# Reading an antibody interface with a lysozyme inhibitor domain

Target, a C-type lysozyme inhibitor domain-containing protein from an unclassified Thioclava: MLTATYHCERGAEVHAAYLNDTDPQRAVVFLQGRLVVMSHIRSADGAKYAEDGEGEAGYVWWTRGAQAMLDWIAEDGEVQPLLRACRQE

Starting antibody Fv: VH: QVQLVQSGAEVKKPGASVKVSCKASGYIFGGNVIHWVRQAPGQGLEYMGWIKRNSGETNYAQKFQGRVTMTRDTSISTVYMEVRRLRSDDTAVYYCATSLAGDSVWGQGTLVTVSS VL: DIVMTQSPSSLSASVGDRVTITCRASQNVGNRLHWYQHEPGKAPKLLIYAASSLQGGVTSRFSGSGSGTDFTLTISTLQPEDFATYYCLQGYSDPRTFGGGTKVDIK

Here is the predicted structure of the unmutated complex.
Amino acid sequence: MLTATYHCERGAEVHAAYLNDTDPQRAVVFLQGRLVVMSHIRSADGAKYAEDGEGEAGYVWWTRGAQAMLDWIAEDGEVQPLLRACRQE
Amino acid sequence: QVQLVQSGAEVKKPGASVKVSCKASGYIFGGNVIHWVRQAPGQGLEYMGWIKRNSGETNYAQKFQGRVTMTRDTSISTVYMEVRRLRSDDTAVYYCATSLAGDSVWGQGTLVTVSS
Amino acid sequence: DIVMTQSPSSLSASVGDRVTITCRASQNVGNRLHWYQHEPGKAPKLLIYAASSLQGGVTSRFSGSGSGTDFTLTISTLQPEDFATYYCLQGYSDPRTFGGGTKVDIK
């Protein structure tokens, strides 16, 4: 289990734990007072994790090196960027 | 990994109908909404509408209302798009697409040719 | 329906040029504006989503800017593989609508 803390725009702070010994691999990300469990999904670049819930709105967490970003996928299928400039301590 | 595989090319006469299938293989994250887009020869991309796989709810662009029906069969992970009362200007390549967070997945396209 | 007006409809450019393509919406679409690259015979490829977010796996030569009604796609240093047609798409209101496209040709 690997943990990381990221500092983002507007003073936001994101805490993540990466579970690399599960299938699929998972990330647990602390967001807005709750732990969000996300499963690794295929990505052309970096590592991408998506909140479970086919057909529902959910978070997506993307990492590449020390960089990270957070998106929200709305119920209408549109992607809403939430955090763009997260960097790991 | 996600793939969308569409049914093969169709040749139809004016007044007939065509039904194009789009089968998802693999795990689909965020792929509840399937969009349909077409491109006629020498023309730009034209949005047709969407269907939600989980509910069957649909939304059609005004141009296609009354002529287009989208359905799904969840047991085989397939959506369908049917165009009725075909005209020569319905000749186009028809695409299905998902919306994934950061990666749209598109079918390979289905050529529908409408000729007398 | 929201009308998306792209400019120019076509342009000629050389490898290495900076290319700018604009898209204007008939109504405020917030940041729900996406850019696609398309070659005939292939499926469209998402480049930029939500106005300015680079799609994973897309080269950083592509960038997007704007919000509301006026949006810009920029290719910083045109490469041979970038000769294609580019479309904006609004995702704010149903039905989604594409711009008319901008064809980028070799000079």
């Amino acid at each position: 289990m690997l943990t990381a803390t990221y500092h983002c725009e507007r003073g936001a702070e994101v805490h993540a734990a990466y579970l690399n010994d599960t299938d699929p691999q998972r990330a647990v990300v602390f967001l807005q007072g709750r732990l969000v469990v996300m499963s690794h999904i295929r990505s052309a670049d970096g590592a991408k994790y998506a909140e479970d819930g086919e057909g529902e709105a959910g978070y997506v967490w993307w990492t590449r090196g020390a960089q990270a970003m957070l998106d929200w996928i709305a119920e209408d299928g549109e992607v809403q960027p939430l955090l763009r400039a997260c960097r790991q301590e | 990994q996600v793939q969308l595989v569409q049914s093969g090319a169709e040749v139809k006469k004016p007044g007939a109908s065509v039904k194009v299938s789009c089968k998802a293989s693999g795990y689909i994250f965020g792929g509840n909404v399937i969009h349909w887009v077409r491109q006629a020869p020498g023309q730009g991309l034209e949005y047709m509408g969407w269907i939600k796989r989980n509910s069957g709810e649909t939304n059609y662009a005004q141009k296609f209302q009354g002529r287009v029906t989208m359905t799904r069969d969840t047991s085989i992970s397939t959506v369908y798009m049917e165009v009725r009362r075909l005209r020569s200007d319905d000749t186009a390549v028809y695409y299905c697409a998902t919306s994934l967070a950061g990666d749209s997945v598109w079918g390979q396209g289905t050529l529908v040719t409408v000729s007398s | 329906d929201i009308v998306m007006t792209q400019s120019p409809s076509s342009l000629s450019a050389s490898v290495g040029d900076r290319v700018t393509i604009t898209c204007r919406a008939s109504q405020n679409v917030g940041n729900r504006l996406h850019w696609y690259q398309h070659e005939p015979g292939k499926a469209p490829k998402l480049l930029i989503y939500a106005a300015s977010s680079l799609q994973g796996g897309v080269t950083s030569r592509f960038s997007g800017s704007g919000s509301g009604t006026d949006f810009t796609l920029t290719i910083s240093t045109l490469q041979p593989e970038d000769f294609a047609t580019y479309y904006c798409l609004q995702g704010y209101s149903d039905p989604r609508t594409f711009g008319g496209g901008t064809k980028v040709d070799i000079k």

HC and LC mark the antibody's heavy and light chains, numbered sequentially rather than by an antibody scheme. All structures and binding effects here come from computation, and none is an experimental result.

The target site combines acidic loops, around E54 and D76, with strands carrying hydrophobic I73 and V79. At the start, HC F29 rests against target I41, A50, V60 and I73, while LC R32 and LC R96 form salt bridges with target D76 and E78, respectively.

## HC N54->D with LC R32->G, Y49->F and R96->F

What happens when the heavy chain gains an acid and the light chain sheds two arginines and a hydroxyl?

Prediction: Computed binding goes down sharply, and no reliable pose emerges. The swaps remove the salt bridges to target D76 and E78, along with the LC Y49 hydroxyl that bonds to target D71 and R84. A poorer charge match is plausible, but no single swap can be blamed.

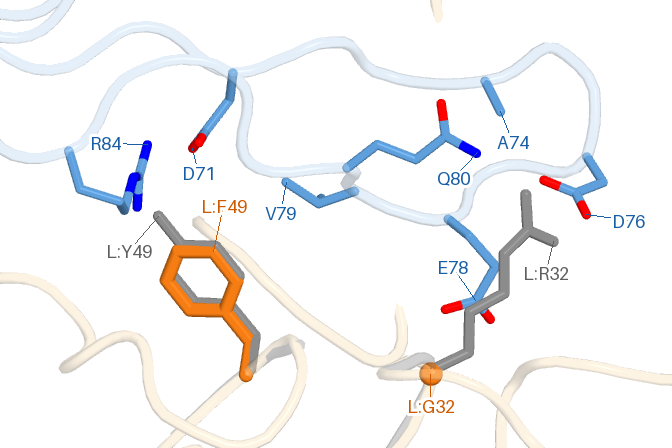
LC Y49->F and R32->G are laid onto the earlier pose near target D71, D76, E78 and R84, with old side chains gray, new ones orange and target residues blue. Here and below, any dashes link polar atoms that lie close in one sampled model; some don't hold up in repeat predictions, and the text doesn't count them.

## HC A101->S

What does an added hydroxyl do in CDR-H3?

Prediction: It is expected to help. Alanine only grazes target V79, whereas serine hydrogen-bonds to its backbone. That gain apparently outweighs the loss of a bond from HC S99 to the target G77 backbone. This becomes the best design so far.

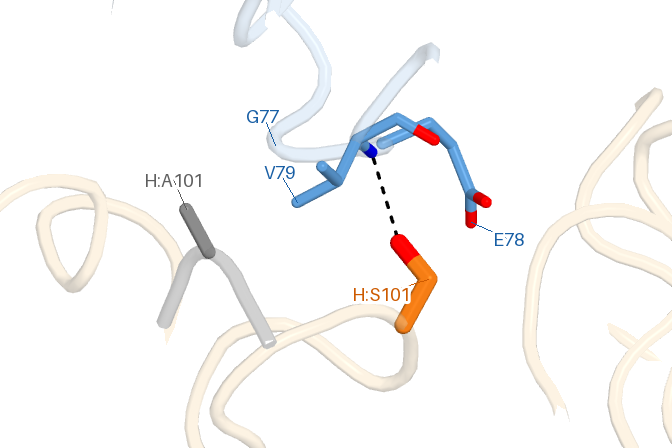
HC A101->S appears near target G77, E78 and V79, with the old binder laid onto the new pose.

## HC F29->I, N54->H, S101->N and D103->Y

How does a design fare with swaps in every heavy-chain CDR?

Prediction: The set is computed to be unfavorable. HC H54 engages target E54 and G55, but HC I29 retains only target A50 from the phenylalanine's hydrophobic patch. The HC S101 bond to target V79 and the HC D103 salt bridge to target K48 also disappear. The losses probably outweigh the gains.

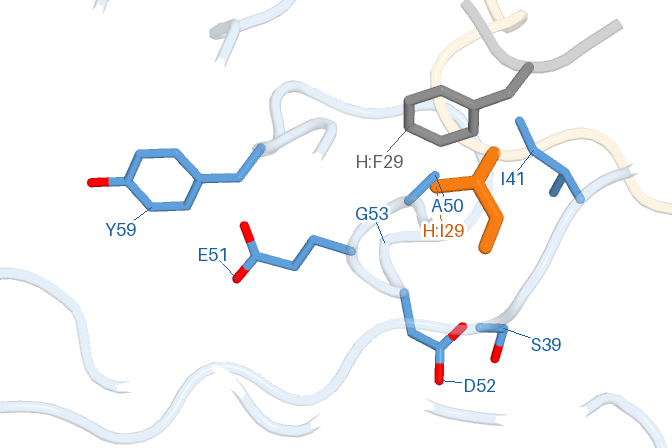
HC F29->I is shown near target I41, A50 and D52.

## HC S99->T

Does an extra methyl group matter in CDR-H3?

Prediction: Computed binding stays about the same. Threonine rests against target G77, which serine only brushes, and LC S53 gains a hydrogen bond to target R84. Added contacts need not bring a net benefit, and the best design so far keeps serine.

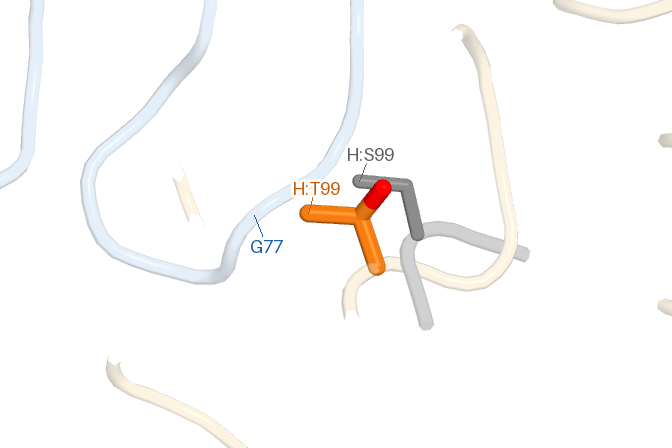
HC S99->T is shown beside target G77.

## HC G102->P

What if a flexible CDR-H3 glycine becomes a rigid proline?

Prediction: The swap is predicted to diminish binding. Proline makes fuller contact with target V79, but neighboring HC S101 switches its hydrogen bond from the backbone of target V79 to that of G77. The ring may constrain the loop in a less suitable shape, and glycine stays.

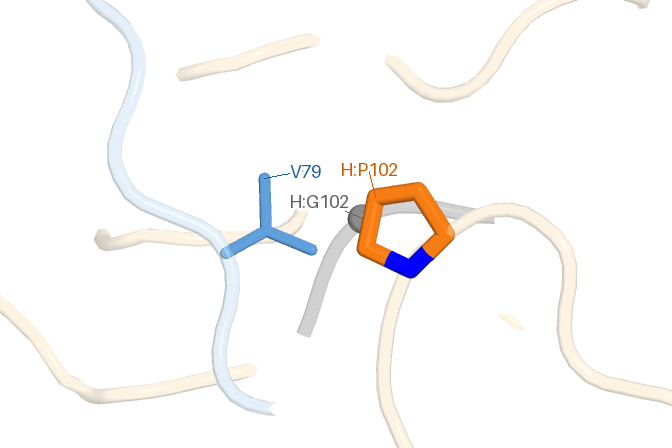
HC G102->P is shown beside target V79.

## LC R32->K, Y49->L and G91->L

How does the light chain respond to a lysine and two leucines?

Prediction: The combination is expected to hurt badly, leaving no dependable pose. It replaces the arginine paired with target D76 and the tyrosine bonded to target D71 and R84. It also adds bulk near target D76 and E78, where LC G91 sits. Any of these changes could contribute.

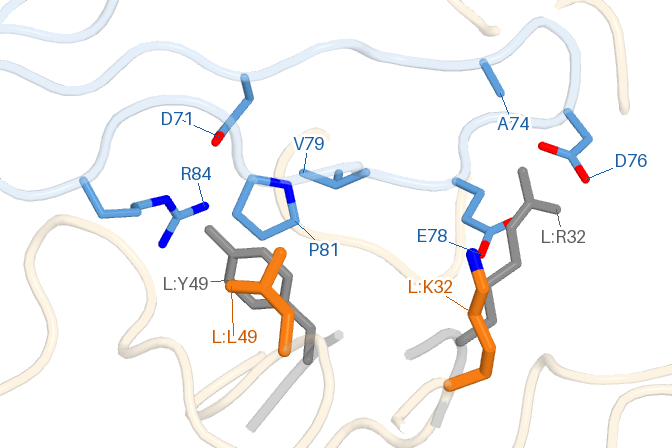
LC Y49->L and R32->K are shown with target D71, D76, E78 and R84.

## LC Y49->E

What follows when this framework tyrosine alone becomes glutamate?

Prediction: Computed binding falls steeply, and the pose is uncertain. Tyrosine lies against target V79 while bonding to D71 and R84. Glutamate could in principle pair with target R84, but it lacks the ring and probably brings negative charge too near target D71.

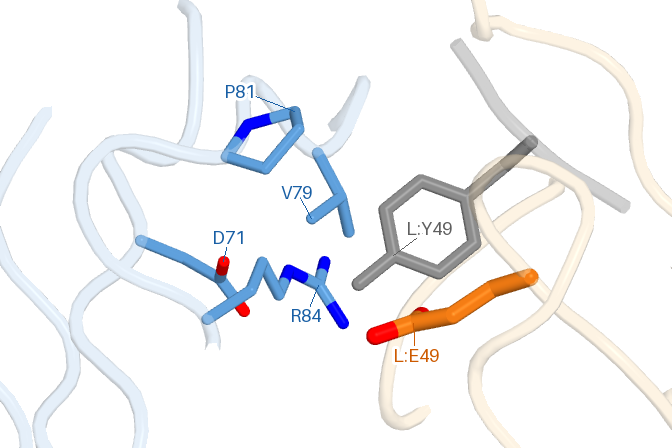
LC Y49->E is shown among target D71, V79, P81 and R84.

## HC S101->H

How does a larger polar side chain do at this CDR-H3 position?

Prediction: Histidine is computed to be unfavorable. It trades serine's bond to the target V79 backbone for packing against target V60 and I73. The antibody shifts, losing the salt bridges from HC D103 to target K48 and from LC R96 to target D76. The ring may not fit the space serine uses.

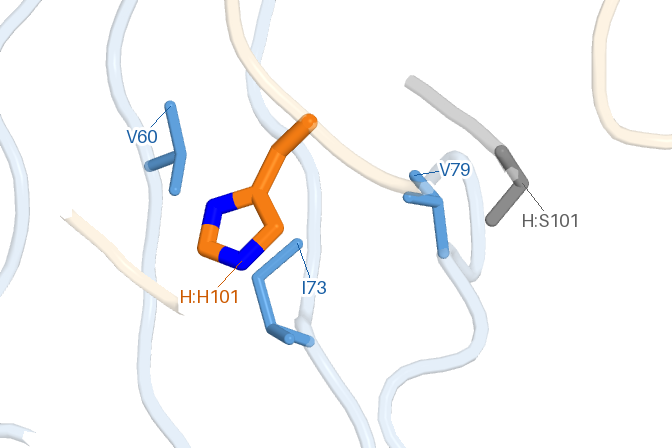
HC S101->H appears with target V60, I73 and V79, with the old binder laid onto the new pose.

## HC Y27->F with LC Y49->K, S53->T and G91->S

What comes of three modest swaps alongside a framework lysine?

Prediction: Together they are predicted to diminish binding greatly. Beforehand, HC Y27 contacts target I41, and LC S53 and G91 only skim the target. Losing the LC Y49 contacts with target D71, V79 and R84 is a likely cause, although grouped swaps and an unreliable pose leave that open.

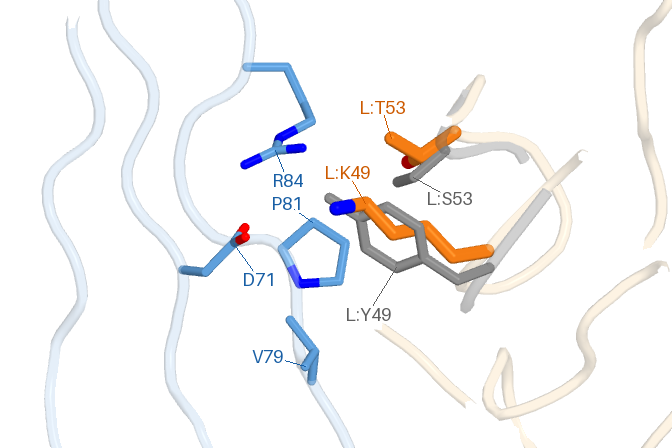
LC Y49->K and S53->T are laid onto the earlier pose near target D71, V79, P81 and R84.

## HC V33->K

Does a positive charge suit this spot in CDR-H1?

Prediction: Lysine is expected to hurt. Valine lightly touches target E75 and D76, and lysine merely brushes D76 without pairing with it. Meanwhile, LC R96 loses its salt bridge to that aspartate. Placing a charge near an acid seems insufficient here. The best design so far still carries only HC A101->S.

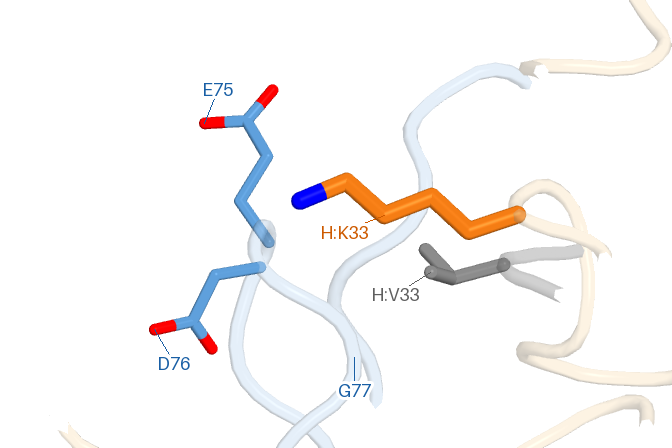
HC V33->K is shown near target E75, D76 and G77.

## HC G30->L and V33->G with LC Y49->H

What if bulk moves along CDR-H1 while the framework tyrosine becomes histidine?

Prediction: Computed binding goes up. HC L30 packs against target E51, A57, G58 and I73, where glycine hardly reaches I73, and HC G33 makes a backbone-to-backbone hydrogen bond with target E75. LC H49 keeps contact with target V79 but loses tyrosine's hydrogen bonds.

The pose shifts, taking HC F29 off target V60 and I73. The new CDR-H1 contacts may compensate for these losses, though no swap is isolated. All three carry forward.

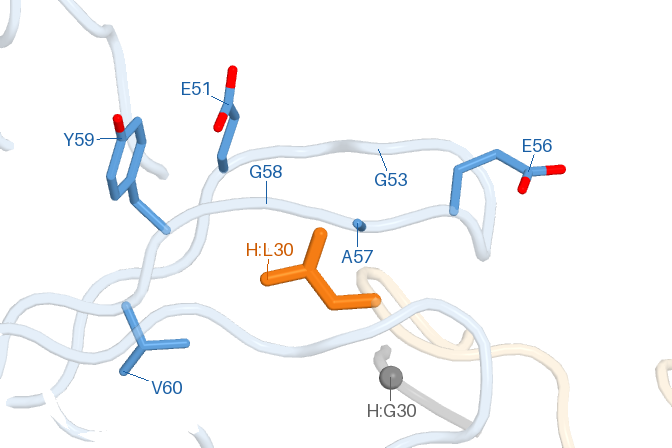
HC G30->L appears near target E51, A57 and G58, with the old binder laid onto the new pose.

## HC L30->R, G31->R and G33->H with LC H49->Y

What do two arginines and a histidine in CDR-H1 do as the framework tyrosine returns?

Prediction: This design is predicted to boost binding. In another shifted pose, HC R30 replaces leucine's packing with hydrogen bonds to the target backbone at E51, G55 and A57. HC R31 gives up glycine's backbone bonds to target G55 and E56, instead lying against I73 and bonding to the G77 backbone.

HC H33 exchanges the target E75 bond for one to E56, and LC Y49 regains target D71 and R84. Hydrogen-bond donors plausibly suit this oxygen-rich surface. The whole set enters the best design so far.

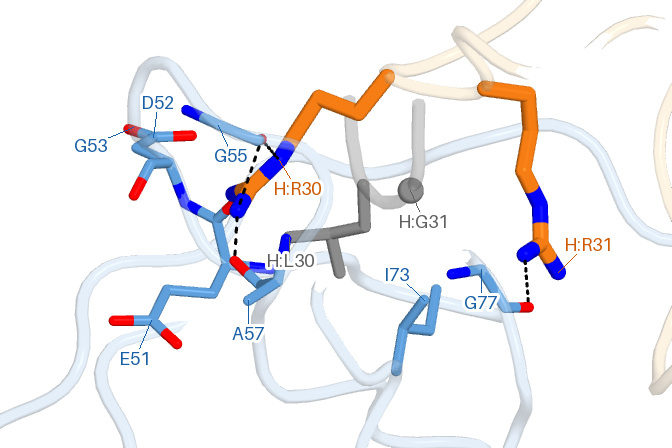
HC L30->R and G31->R are shown with target E51, G55, A57, I73 and G77.

## HC S99->R

How does a long, charged side chain compare with this CDR-H3 serine?

Prediction: Arginine is computed to be favorable. Serine scarcely meets target G77, whereas arginine lies against target I73 and V79. No salt bridge appears, so reach may be what it offers over serine and threonine. HC R30 also gains packing against target A57 and G58, although HC R31 loses its bond to target G77. The swap is kept.

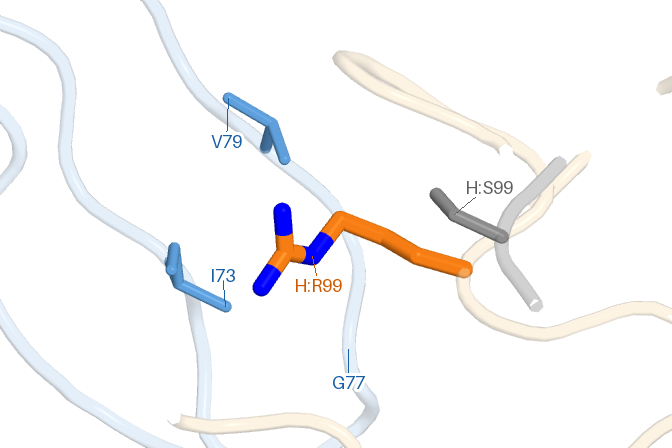
HC S99->R is shown with target I73, G77 and V79.

## HC F29->R, R99->F and G102->N with LC G91->P

What if phenylalanine and arginine trade places and two glycines are replaced?

Prediction: Computed binding drops a long way, with no trustworthy pose. Of the replaced residues, only HC R99 makes substantial contact, with target I73 and V79. Disturbing that packing or reshaping the glycine-containing loops could be responsible, but the contacts cannot settle it.

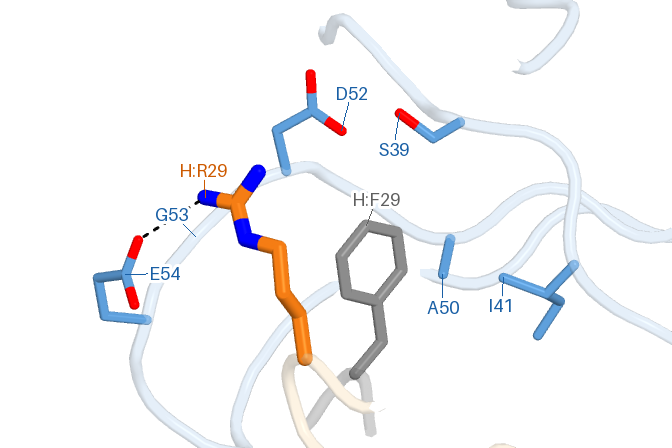
HC F29->R is shown near target I41, A50 and D52.

## HC S101->I

How does a branched hydrophobic residue fare here in CDR-H3?

Prediction: Isoleucine is expected to hurt severely. It preserves packing against target E78 and V79 but cannot make serine's bond to the V79 backbone. HC R30 also loses packing against target A57 and G58, suggesting that the effect spreads beyond this loop.

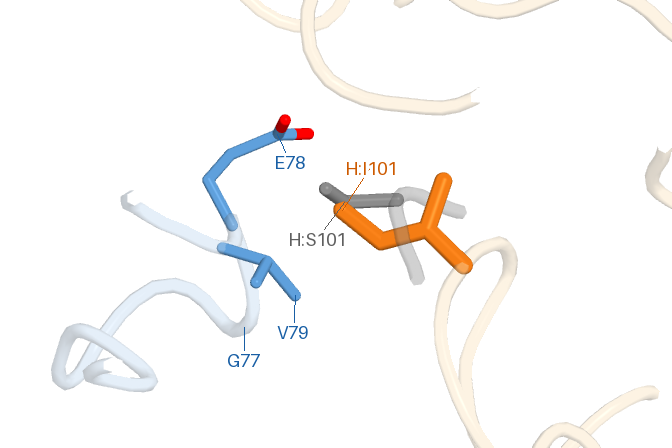
HC S101->I is shown beside target G77, E78 and V79.

## HC S101->A

What does the original alanine do in the present setting?

Prediction: The reversal is predicted to diminish binding, though less than isoleucine. Alanine still meets target E78 but loses the packing and hydrogen bond at target V79. Both swaps remove the hydroxyl, so isoleucine's extra cost may come from its bulk. Serine remains.

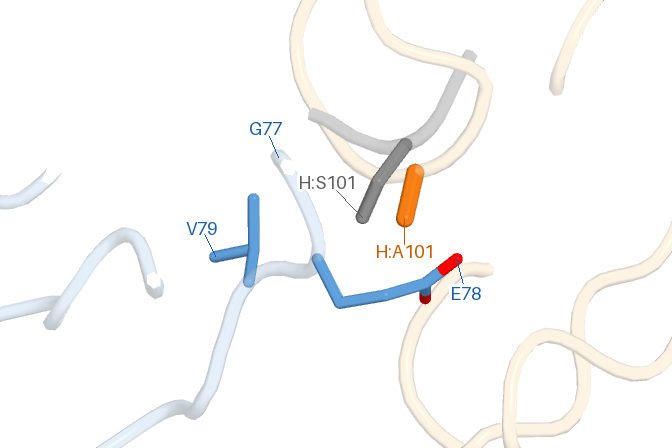
HC S101->A is shown beside target G77, E78 and V79.

## HC N32->I and R99->L with LC R96->N

What happens with two hydrophobic heavy-chain swaps and a neutral amide in CDR-L3?

Prediction: The design is computed to be strongly unfavorable, and its pose shifts. HC I32 loses the bond to target E56, and HC L99 only grazes target V79. LC N96 keeps neither arginine's salt bridge to target E78 nor its bond to the D76 backbone. These losses may add up, but their shares are unknown.

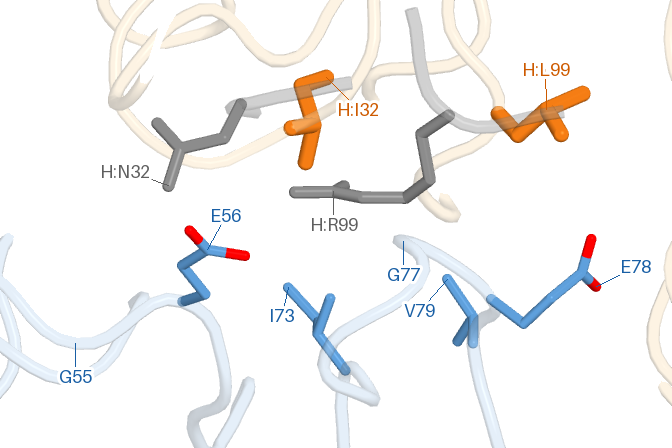
HC R99->L and N32->I are shown with target G55, E56, I73 and V79.

## What this target wants from a binder

The best design overall comes from the HC S99->R step and is predicted to bind far better than the start. It carries HC G30->R, G31->R, V33->H, S99->R and A101->S, with the original light chain.

Final sequences: VH: QVQLVQSGAEVKKPGASVKVSCKASGYIFRRNHIHWVRQAPGQGLEYMGWIKRNSGETNYAQKFQGRVTMTRDTSISTVYMEVRRLRSDDTAVYYCATRLSGDSVWGQGTLVTVSS VL: DIVMTQSPSSLSASVGDRVTITCRASQNVGNRLHWYQHEPGKAPKLLIYAASSLQGGVTSRFSGSGSGTDFTLTISTLQPEDFATYYCLQGYSDPRTFGGGTKVDIK

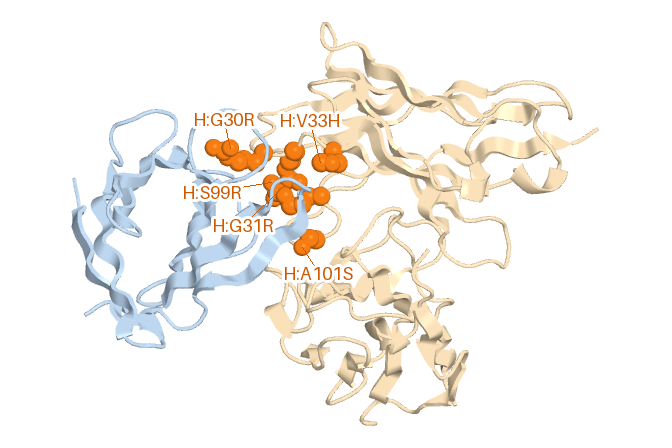
The final complex shows the target in pale blue and the binder in pale orange, with side chains that differ from the start as orange spheres.

The predictions favor a small hydrogen-bond donor, serine, at HC 101 for the target V79 backbone, and a long arginine at HC 99 to cover target I73 and V79. Single swaps support both choices. With support only from grouped swaps, they also favor HC R30, R31 and H33, with R30 bonding to the target backbone between E51 and A57, and H33 bonding to target E56.

The favored designs retain LC R32, H34 and R96 against target D76 and E78, and HC D103 against target K48. At LC 49, tyrosine covers target V79 and bonds to D71 and R84, although histidine is tolerated in one combination.

The predictions argue against glutamate at LC 49, lysine at HC 33, proline at HC 102, and bulky or nonpolar residues at HC 101. Replacing the light-chain arginines also looks risky, though that evidence comes only from designs with several swaps.